# Editing a minibinder against a Bacillota Zn-ribbon domain-containing OB-fold protein

Target sequence: MNSELKPVMEGIFDAGASPRLIGAICSKCNQKFFPKPMVCPHCLGEVEDVKLSPEGKLYTYAVLRTKAPYGLPQPYAVGWVDLEDDGLRIFSLLDPEKISELDFGKQVTLRVGAIGVDNNGQPCLRYYFTTKKKGCD

Starting binder: QSKIEEFIRFALYDDPELRDAVIDFLENGTPSPNVRLRFEVEEDEENGRLHLEIEITRYDDDGNVVYRGEIEIFYRLPQ

Predicted starting complex, target first:
Amino acid sequence: MNSELKPVMEGIFDAGASPRLIGAICSKCNQKFFPKPMVCPHCLGEVEDVKLSPEGKLYTYAVLRTKAPYGLPQPYAVGWVDLEDDGLRIFSLLDPEKISELDFGKQVTLRVGAIGVDNNGQPCLRYYFTTKKKGCD
Amino acid sequence: QSKIEEFIRFALYDDPELRDAVIDFLENGTPSPNVRLRFEVEEDEENGRLHLEIEITRYDDDGNVVYRGEIEIFYRLPQ
């Protein structure tokens, strides 16, 4: 029964044992996008789903002690994460349990877990990036 | 929108009146009579880094504090 939590939004991530974000790739220009657009914003061509790298580097970030949206714990954190293999910089929640480990250029990895609530106030699965210690975890 | 504004919009998502007041001040310098902002900036020019702290205090009409919040932004300056 605990394994029946629904993602906060369908089609954004694959929540398996090795979770991945689901972005888009343009077949004409090979550029990737996240979130998925309806068409390629550069050339208006068709896009297809593509799984994005679960590994990234933290570019810039914020630690927030305001009323948290979505029922998130306080303090909470967000950041811009470089998915270098994908040529993307994406905005994401960061692991609130690892705020003391945040720093520019920190290696981060994608997780999917039960954090916050959906629009009905129910527990749901969300993606976030957590810090990665070299040679562990 | 700048990355700094994106952090502020996320931080104040559930308080649109306060969010709009903070953004309007940052963009246009527009003061709000019931909101006090305190900025602390630490700049590391050698490494191209900025640490911005925004302390937000909201007052009622009698001058009592009814809200406090803090936004810490760790930003990379252009090289």

All structures and binding changes here are computed predictions, not experimental observations.

## E6→D, F7→R, L12→M

What happens with E6→D, F7→R and L12→M in the binder's first helix?

Result: Predicted affinity is far lower, and the mutant has no reliable modelled placement. Binder E6 originally rests against target W80, and L12 against target T66. Binder F7 fills a largely nonpolar patch including target A62, V78, W80 and F91, where arginine's charge is probably costly.

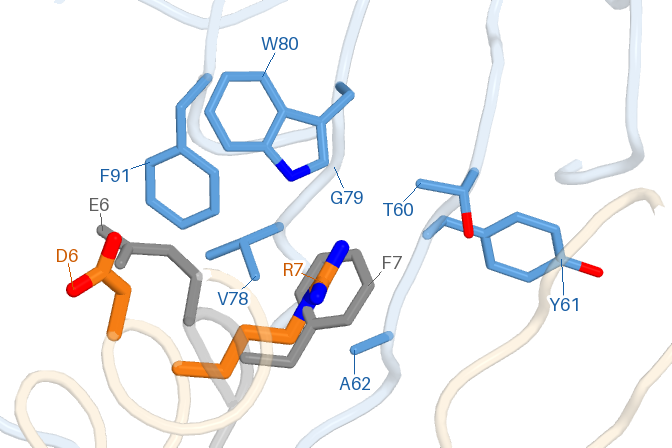
F7→R and E6→D near target V78, W80 and F91, with old side chains gray, new ones orange and target residues blue. Only one of the repeated predictions is pictured each time, with dashes for its possible hydrogen bonds; the text counts only contacts that most of the models share.

## A11→L, I73→V

How does the binder respond to A11→L in helix 1 and I73→V in strand 3?

Result: The pair is predicted to weaken binding greatly, leaving the complex uncertain. Binder A11 lies against target L64, its backbone hydrogen-bonding to target T66 and Y76. Leucine may crowd this spot, whereas binder I73 only grazes the target.

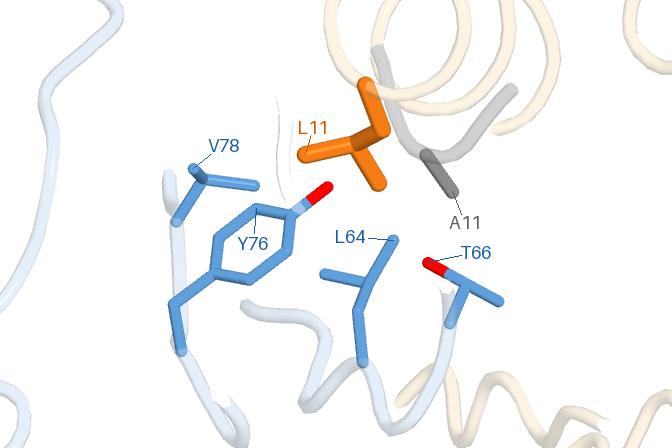
A11→L beside target L64, T66 and Y76.

## Y67→Q, I71→A

What do Y67→Q and I71→A do in the binder's third strand?

Result: Predicted affinity is lower. Binder I71 nestles against target L64 and T66, but alanine hardly reaches the surface, a likely cost. Binder E70 also loses its salt bridge to target R65. Binder position 67 makes only glancing contact either way.

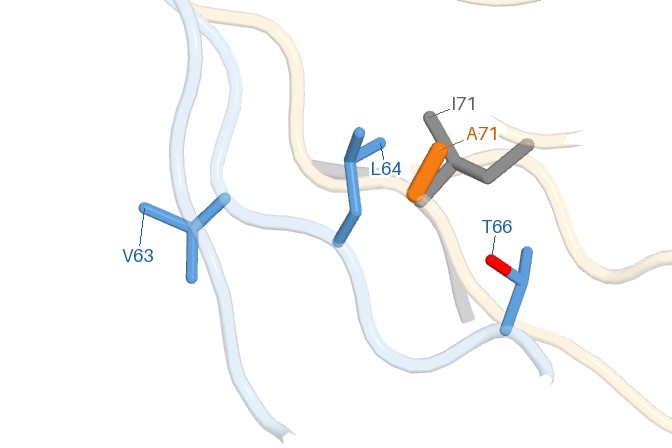
I71→A beside target V63, L64 and T66.

## R49→N, R76→E

What follows from R49→N in binder strand 2 and R76→E in strand 3?

Result: These edits are predicted to weaken binding. Both positions still touch target F104, and position 76 still meets target Y59. Binder E76 gains backbone hydrogen bonds to target Y59 and T60, while binder F74 loses its bond to T60. The contacts offer no clear explanation.

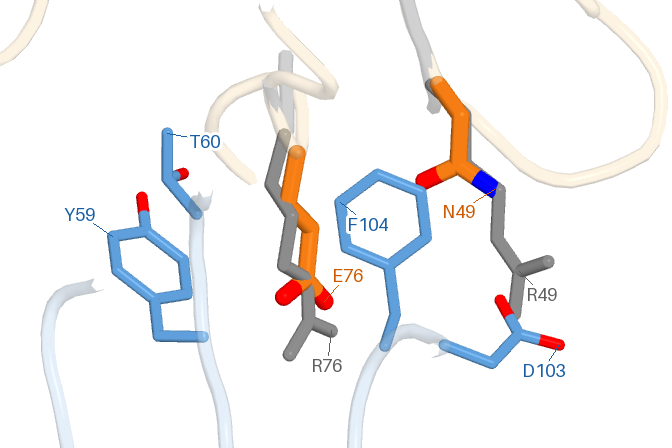
R76→E and R49→N near target Y59, T60, D103 and F104.

## F7→W, E70→Q

How does the binder fare with F7→W in helix 1 and E70→Q in strand 3?

Result: Predicted affinity is much lower. Tryptophan occupies the same patch but loses target T60, and binder K3 leaves target Y59 and W80, suggesting that the larger ring displaces its surroundings. Glutamine trades the salt bridge to target R65 for a hydrogen bond. Either edit could matter.

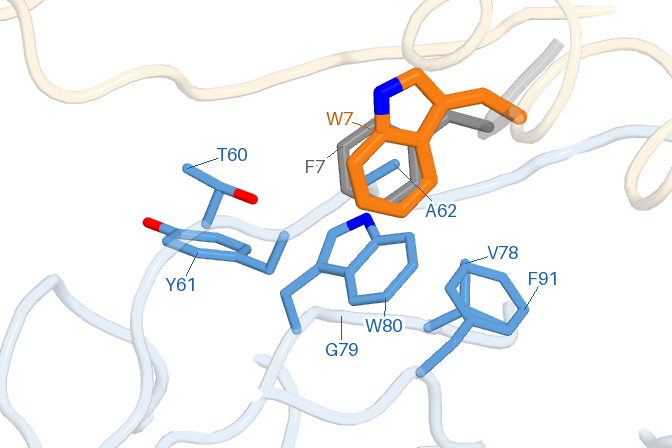
F7→W among target T60, A62, V78, W80 and F91.

## E6→L, F10→H, I73→T

What comes of the binder's helix edits E6→L and F10→H with the strand edit I73→T?

Result: Binding is predicted to weaken sharply, with no dependable docking. Binder F10 sits among target P69, Y70, Y76, V78, F91 and L93. Smaller, more polar histidine probably suits this hydrophobic pocket poorly, though the other edits may contribute.

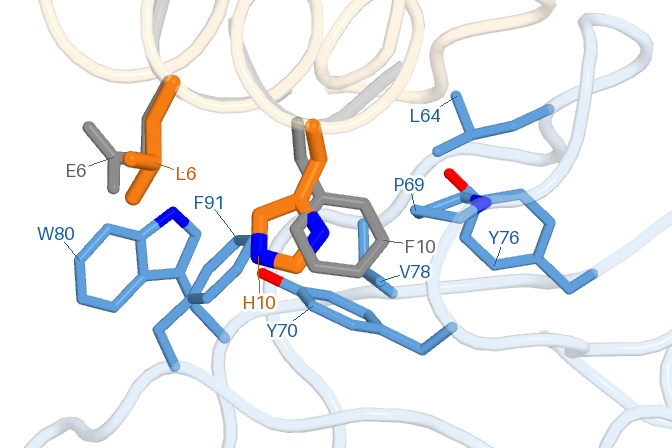
F10→H and E6→L near target P69, Y70, Y76, W80 and F91.

## F7→R, R49→F, E72→D

What happens when F7→R accompanies the binder strand edits R49→F and E72→D?

Result: Predicted affinity is far lower, and the binder's placement is unresolved. Both mutants carrying R7 behave this way, which casts suspicion on charge in that nonpolar patch. Shortening binder E72 could also strain its salt bridge to target R65.

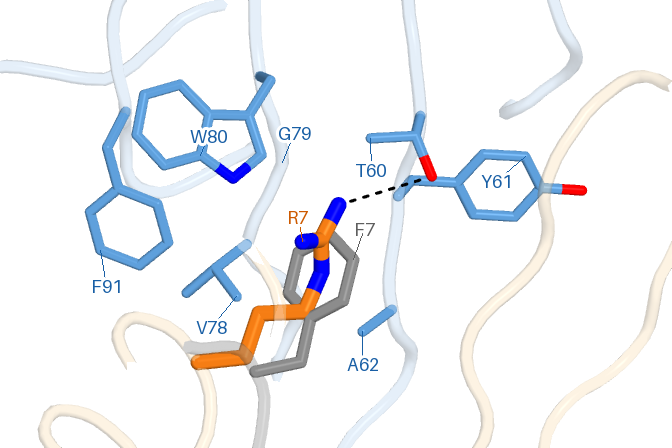
F7→R among target A62, V78, W80 and F91.

## K3→L, F25→S, F74→Y

What is the effect of K3→L in the binder's opening loop, F25→S in helix 2 and F74→Y in strand 3?

Result: Predicted affinity is about the same. Leucine removes a positive charge near target R89 and keeps contact with target Y59 and W80. Tyrosine preserves the contacts with target Y61 and F104, including backbone pairing with Y61. Binder position 25 lies off the interface.

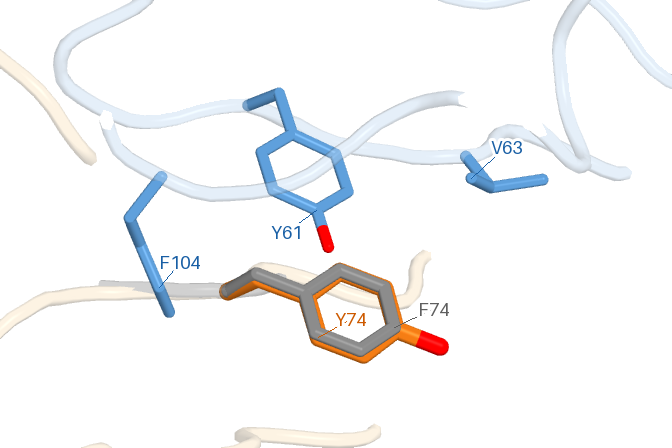
F74→Y beside target Y61, V63 and F104.

## R49→E, F74→L

How do R49→E and F74→L affect the binder's strands?

Result: The mutant's predicted affinity is lower. Both positions keep their partners, although binder R76 loses touch with target Y59. Leucine may cover target Y61 and F104 less well than a flat aromatic ring does.

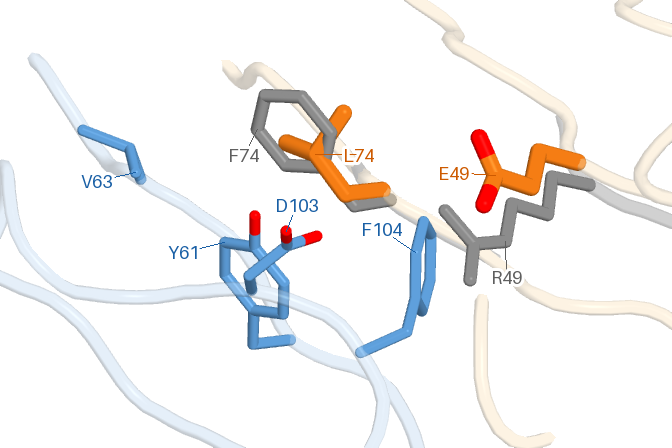
F74→L and R49→E near target Y61, D103 and F104.

## K3→R, R49→E, R76→K

What does the binder make of the loop edit K3→R with the strand edits R49→E and R76→K?

Result: Predicted binding is essentially unchanged. Binder R3 still places positive charge near target R89, and binder K76 still lies against target Y59 and F104. R49→E is tolerated here, pointing to F74→L as the likelier cost in the previous mutant.

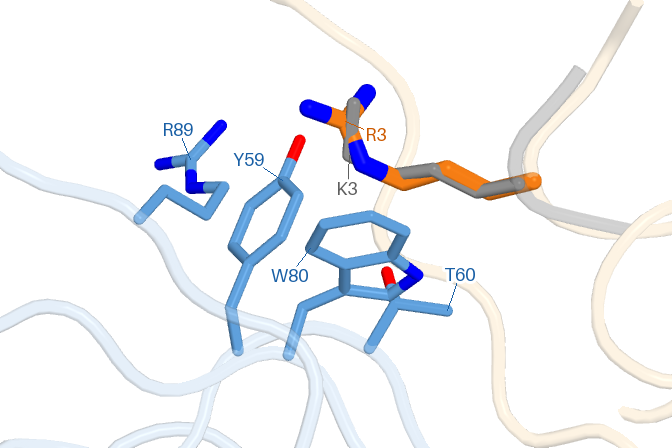
K3→R beside target Y59, W80 and R89.

## L12→D, E72→K, Y75→W

What follows from L12→D in binder helix 1 with E72→K and Y75→W in strand 3?

Result: The combination is predicted to weaken binding substantially. Lysine keeps the backbone pairing with target V63 but loses the salt bridge to target R65, which it may repel. Binder D12 gains target K67 and P69, while neighbouring A11 loses its hydrogen bonds. Binder W75 reaches target T60, evidently without compensating.

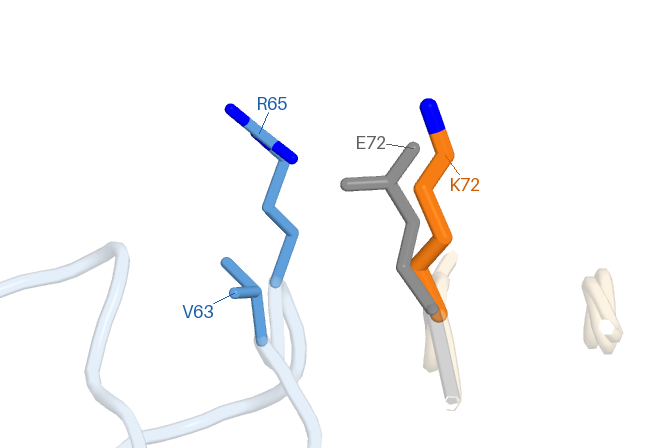
E72→K beside target V63 and R65.

## A11→N, F74→Y

What happens when the binder's helix edit A11→N joins F74→Y?

Result: Predicted affinity is much lower. Asparagine hydrogen-bonds to target T66 and Y76, but binder L12 loses target T66, D14 loses target P69, and E70 loses its salt bridge. Since F74→Y was tolerated earlier, extra bulk at position 11 is the likelier cause.

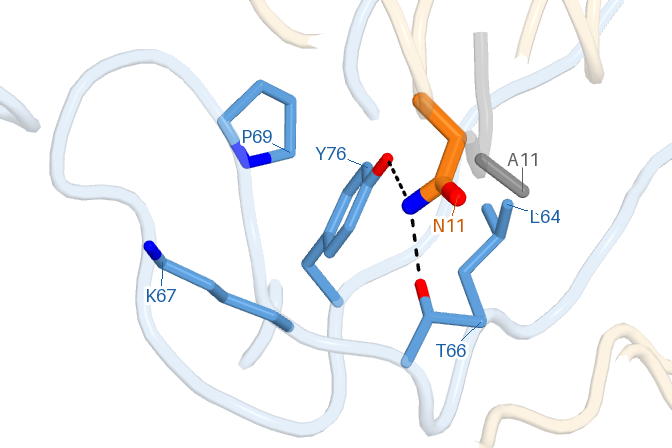
A11→N among target L64, T66 and Y76.

## A11→W, E70→T, I71→H

How does the binder take A11→W in helix 1 with E70→T and I71→H in strand 3?

Result: A large drop in affinity is predicted, and no trustworthy complex emerges. Binder A11 and I71 both adjoin target L64, so rings at these positions may collide. Threonine also cannot form a salt bridge with target R65.

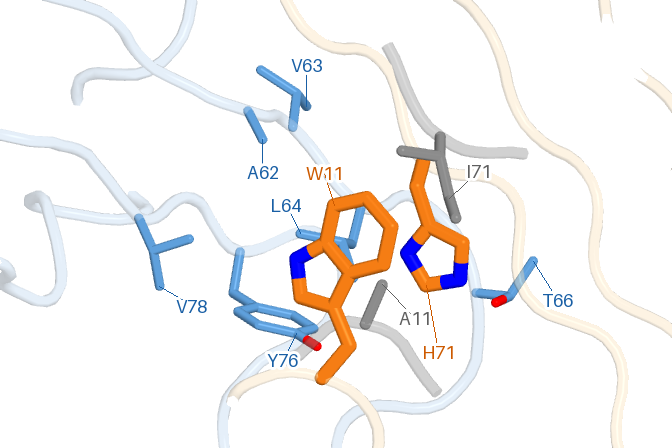
A11→W and I71→H near target L64, T66 and Y76.

## A11→Y, E70→D

What do the helix edit A11→Y and strand edit E70→D do to the binder?

Result: They are predicted to weaken binding severely, leaving the docking in doubt. Aspartate retains the charge facing target R65, with less reach. Every mutant enlarging binder A11 has fared much worse, suggesting little room there, though each carries other edits.

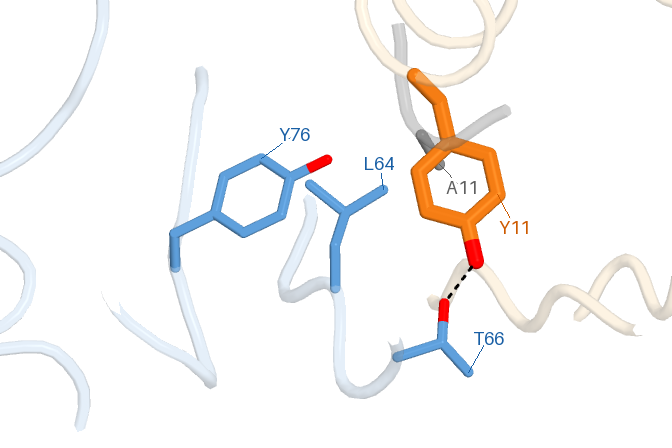
A11→Y beside target L64, T66 and Y76.

## K3→Y, L52→I

What comes of K3→Y in the binder's opening loop and L52→I in strand 2?

Result: Predicted affinity is higher, and this mutant becomes the working design. Tyrosine keeps target Y59 and W80, adds T60, and both lies against and hydrogen-bonds to target R89. Leucine also removed the like charge without a gain, so the ring and hydroxyl may be what helps. Binder position 52 makes no lasting target contact, although its edit is not tested separately.

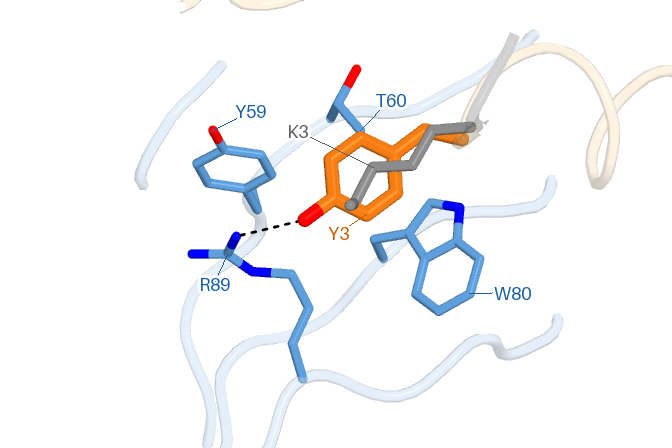
K3→Y among target Y59, T60, W80 and R89.

## E6→P, Y13→Q, Y75→D

How does the working design respond to E6→P in helix 1, Y13→Q in the following loop and Y75→D in strand 3?

Result: Together they are predicted to strengthen binding, and all are carried into the new working design. Glutamine stays against target P69 and Y70 and adds a hydrogen bond to Y70. Proline keeps target W80 and F91, and may stiffen the helix's start. Binder position 75 remains peripheral, while R76 gains a hydrogen bond to the backbone of target Y59. No single edit can be credited.

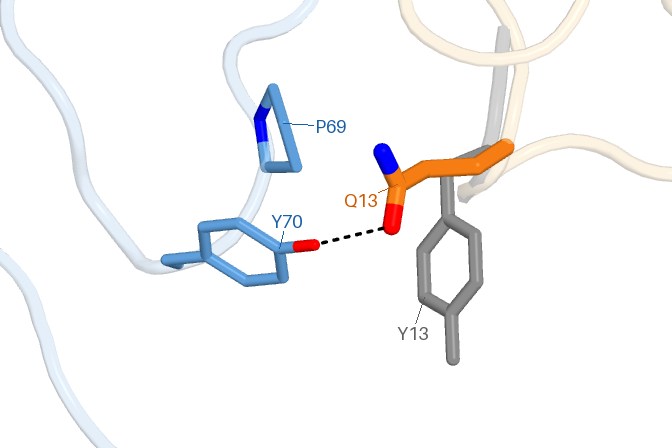
Y13→Q beside target P69 and Y70.

## E17→N, R49→L, F74→Y

What is the effect of E17→N in binder helix 2 with the strand edits R49→L and F74→Y?

Result: Predicted affinity hardly moves. In the working design, binder R49 forms a salt bridge with target D103; leucine loses this but retains target F104. Tyrosine keeps target Y61 and F104 while losing V63. Binder position 17 has no persistent target contact.

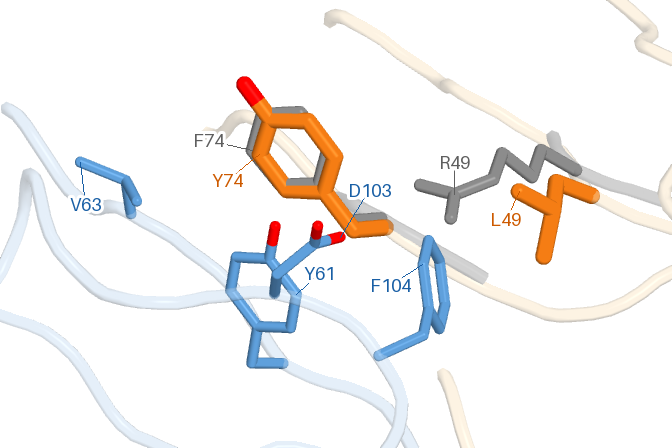
F74→Y and R49→L near target Y61, V63, D103 and F104.

## R49→L, F74→Y

What do the binder edits R49→L and F74→Y do alone?

Result: Again, predicted binding is comparable to the working design's. The same contacts with target D103 and V63 disappear, suggesting that neither is essential. Comparison with the previous mutant shows little effect from E17→N.

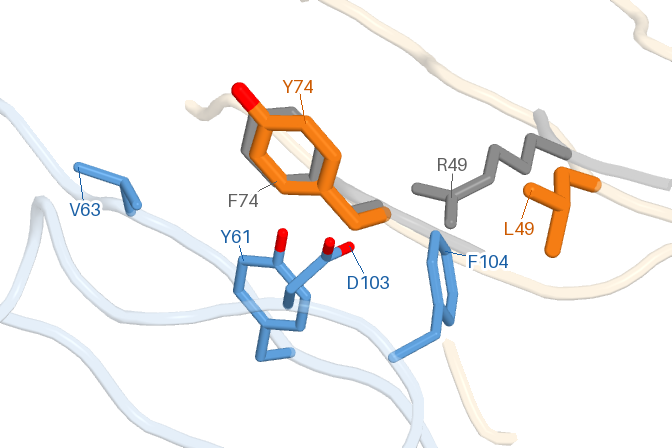
R49→L and F74→Y beside target Y61, V63, D103 and F104.

## R49→L, Y67→D, F74→Y

What happens when Y67→D in binder strand 3 joins R49→L and F74→Y?

Result: Predicted affinity stays level, so the working design stands. Binder Y67 touches target T66 and hydrogen-bonds to the backbone of target K67; aspartate does neither. That tolerance suggests I71→A was the costlier partner of Y67→Q earlier.

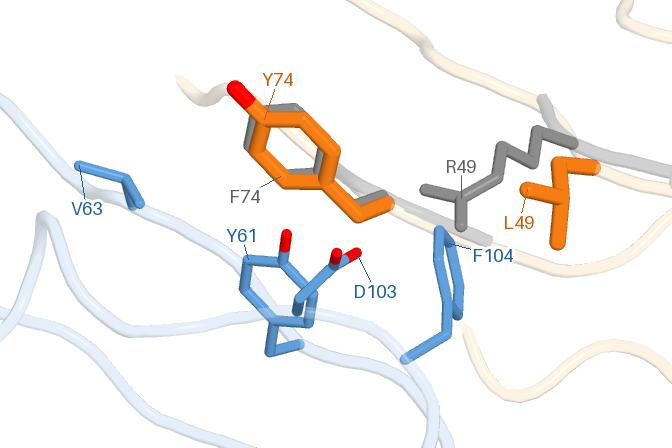
The F74→Y and R49→L edits near target Y61, V63, D103 and F104.

## What the predictions favor

The best design overall carries K3→Y, E6→P, Y13→Q, L52→I and Y75→D. Its interface is confidently modelled, and its predicted affinity is higher than the starting binder's.

Final binder: QSYIEPFIRFALQDDPELRDAVIDFLENGTPSPNVRLRFEVEEDEENGRLHIEIEITRYDDDGNVVYRGEIEIFDRLPQ

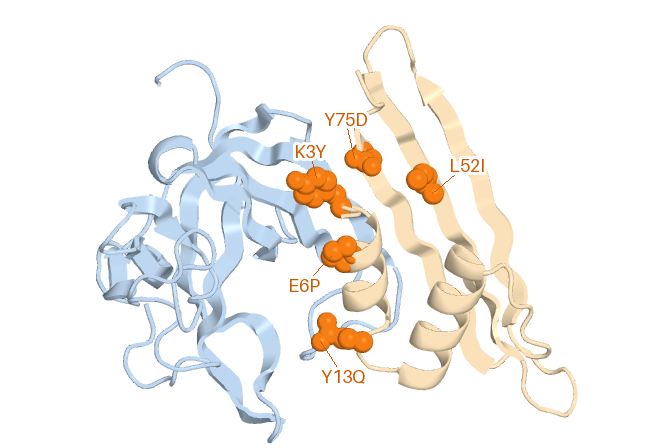
The final complex, with the target pale blue, the binder pale orange and side chains that differ from the start as orange spheres.

The predictions favor a helix with phenylalanines at binder positions 7 and 10, covering the target's hydrophobic surface around V78 and F91, and a small alanine at 11. Alongside it, a binder strand pairs with the backbone of target Y61, V63 and R65. This strand appears to need glutamates at 70 and 72 for target R65, a hydrophobic isoleucine at 71, and phenylalanine or tyrosine at 74.

At the edges, the favored binder has tyrosine at 3 beside target R89, proline at 6, glutamine at 13 beside target Y70, and arginine at 76, where lysine also seems acceptable. Binder positions 49 and 67 look permissive.

Because edits come in groups, the warnings are inferences: avoid charge or extra bulk at binder position 7, polarity at 10, enlargement at 11, trimming at 71, loss of the ring at 74, and removal of the acids facing target R65.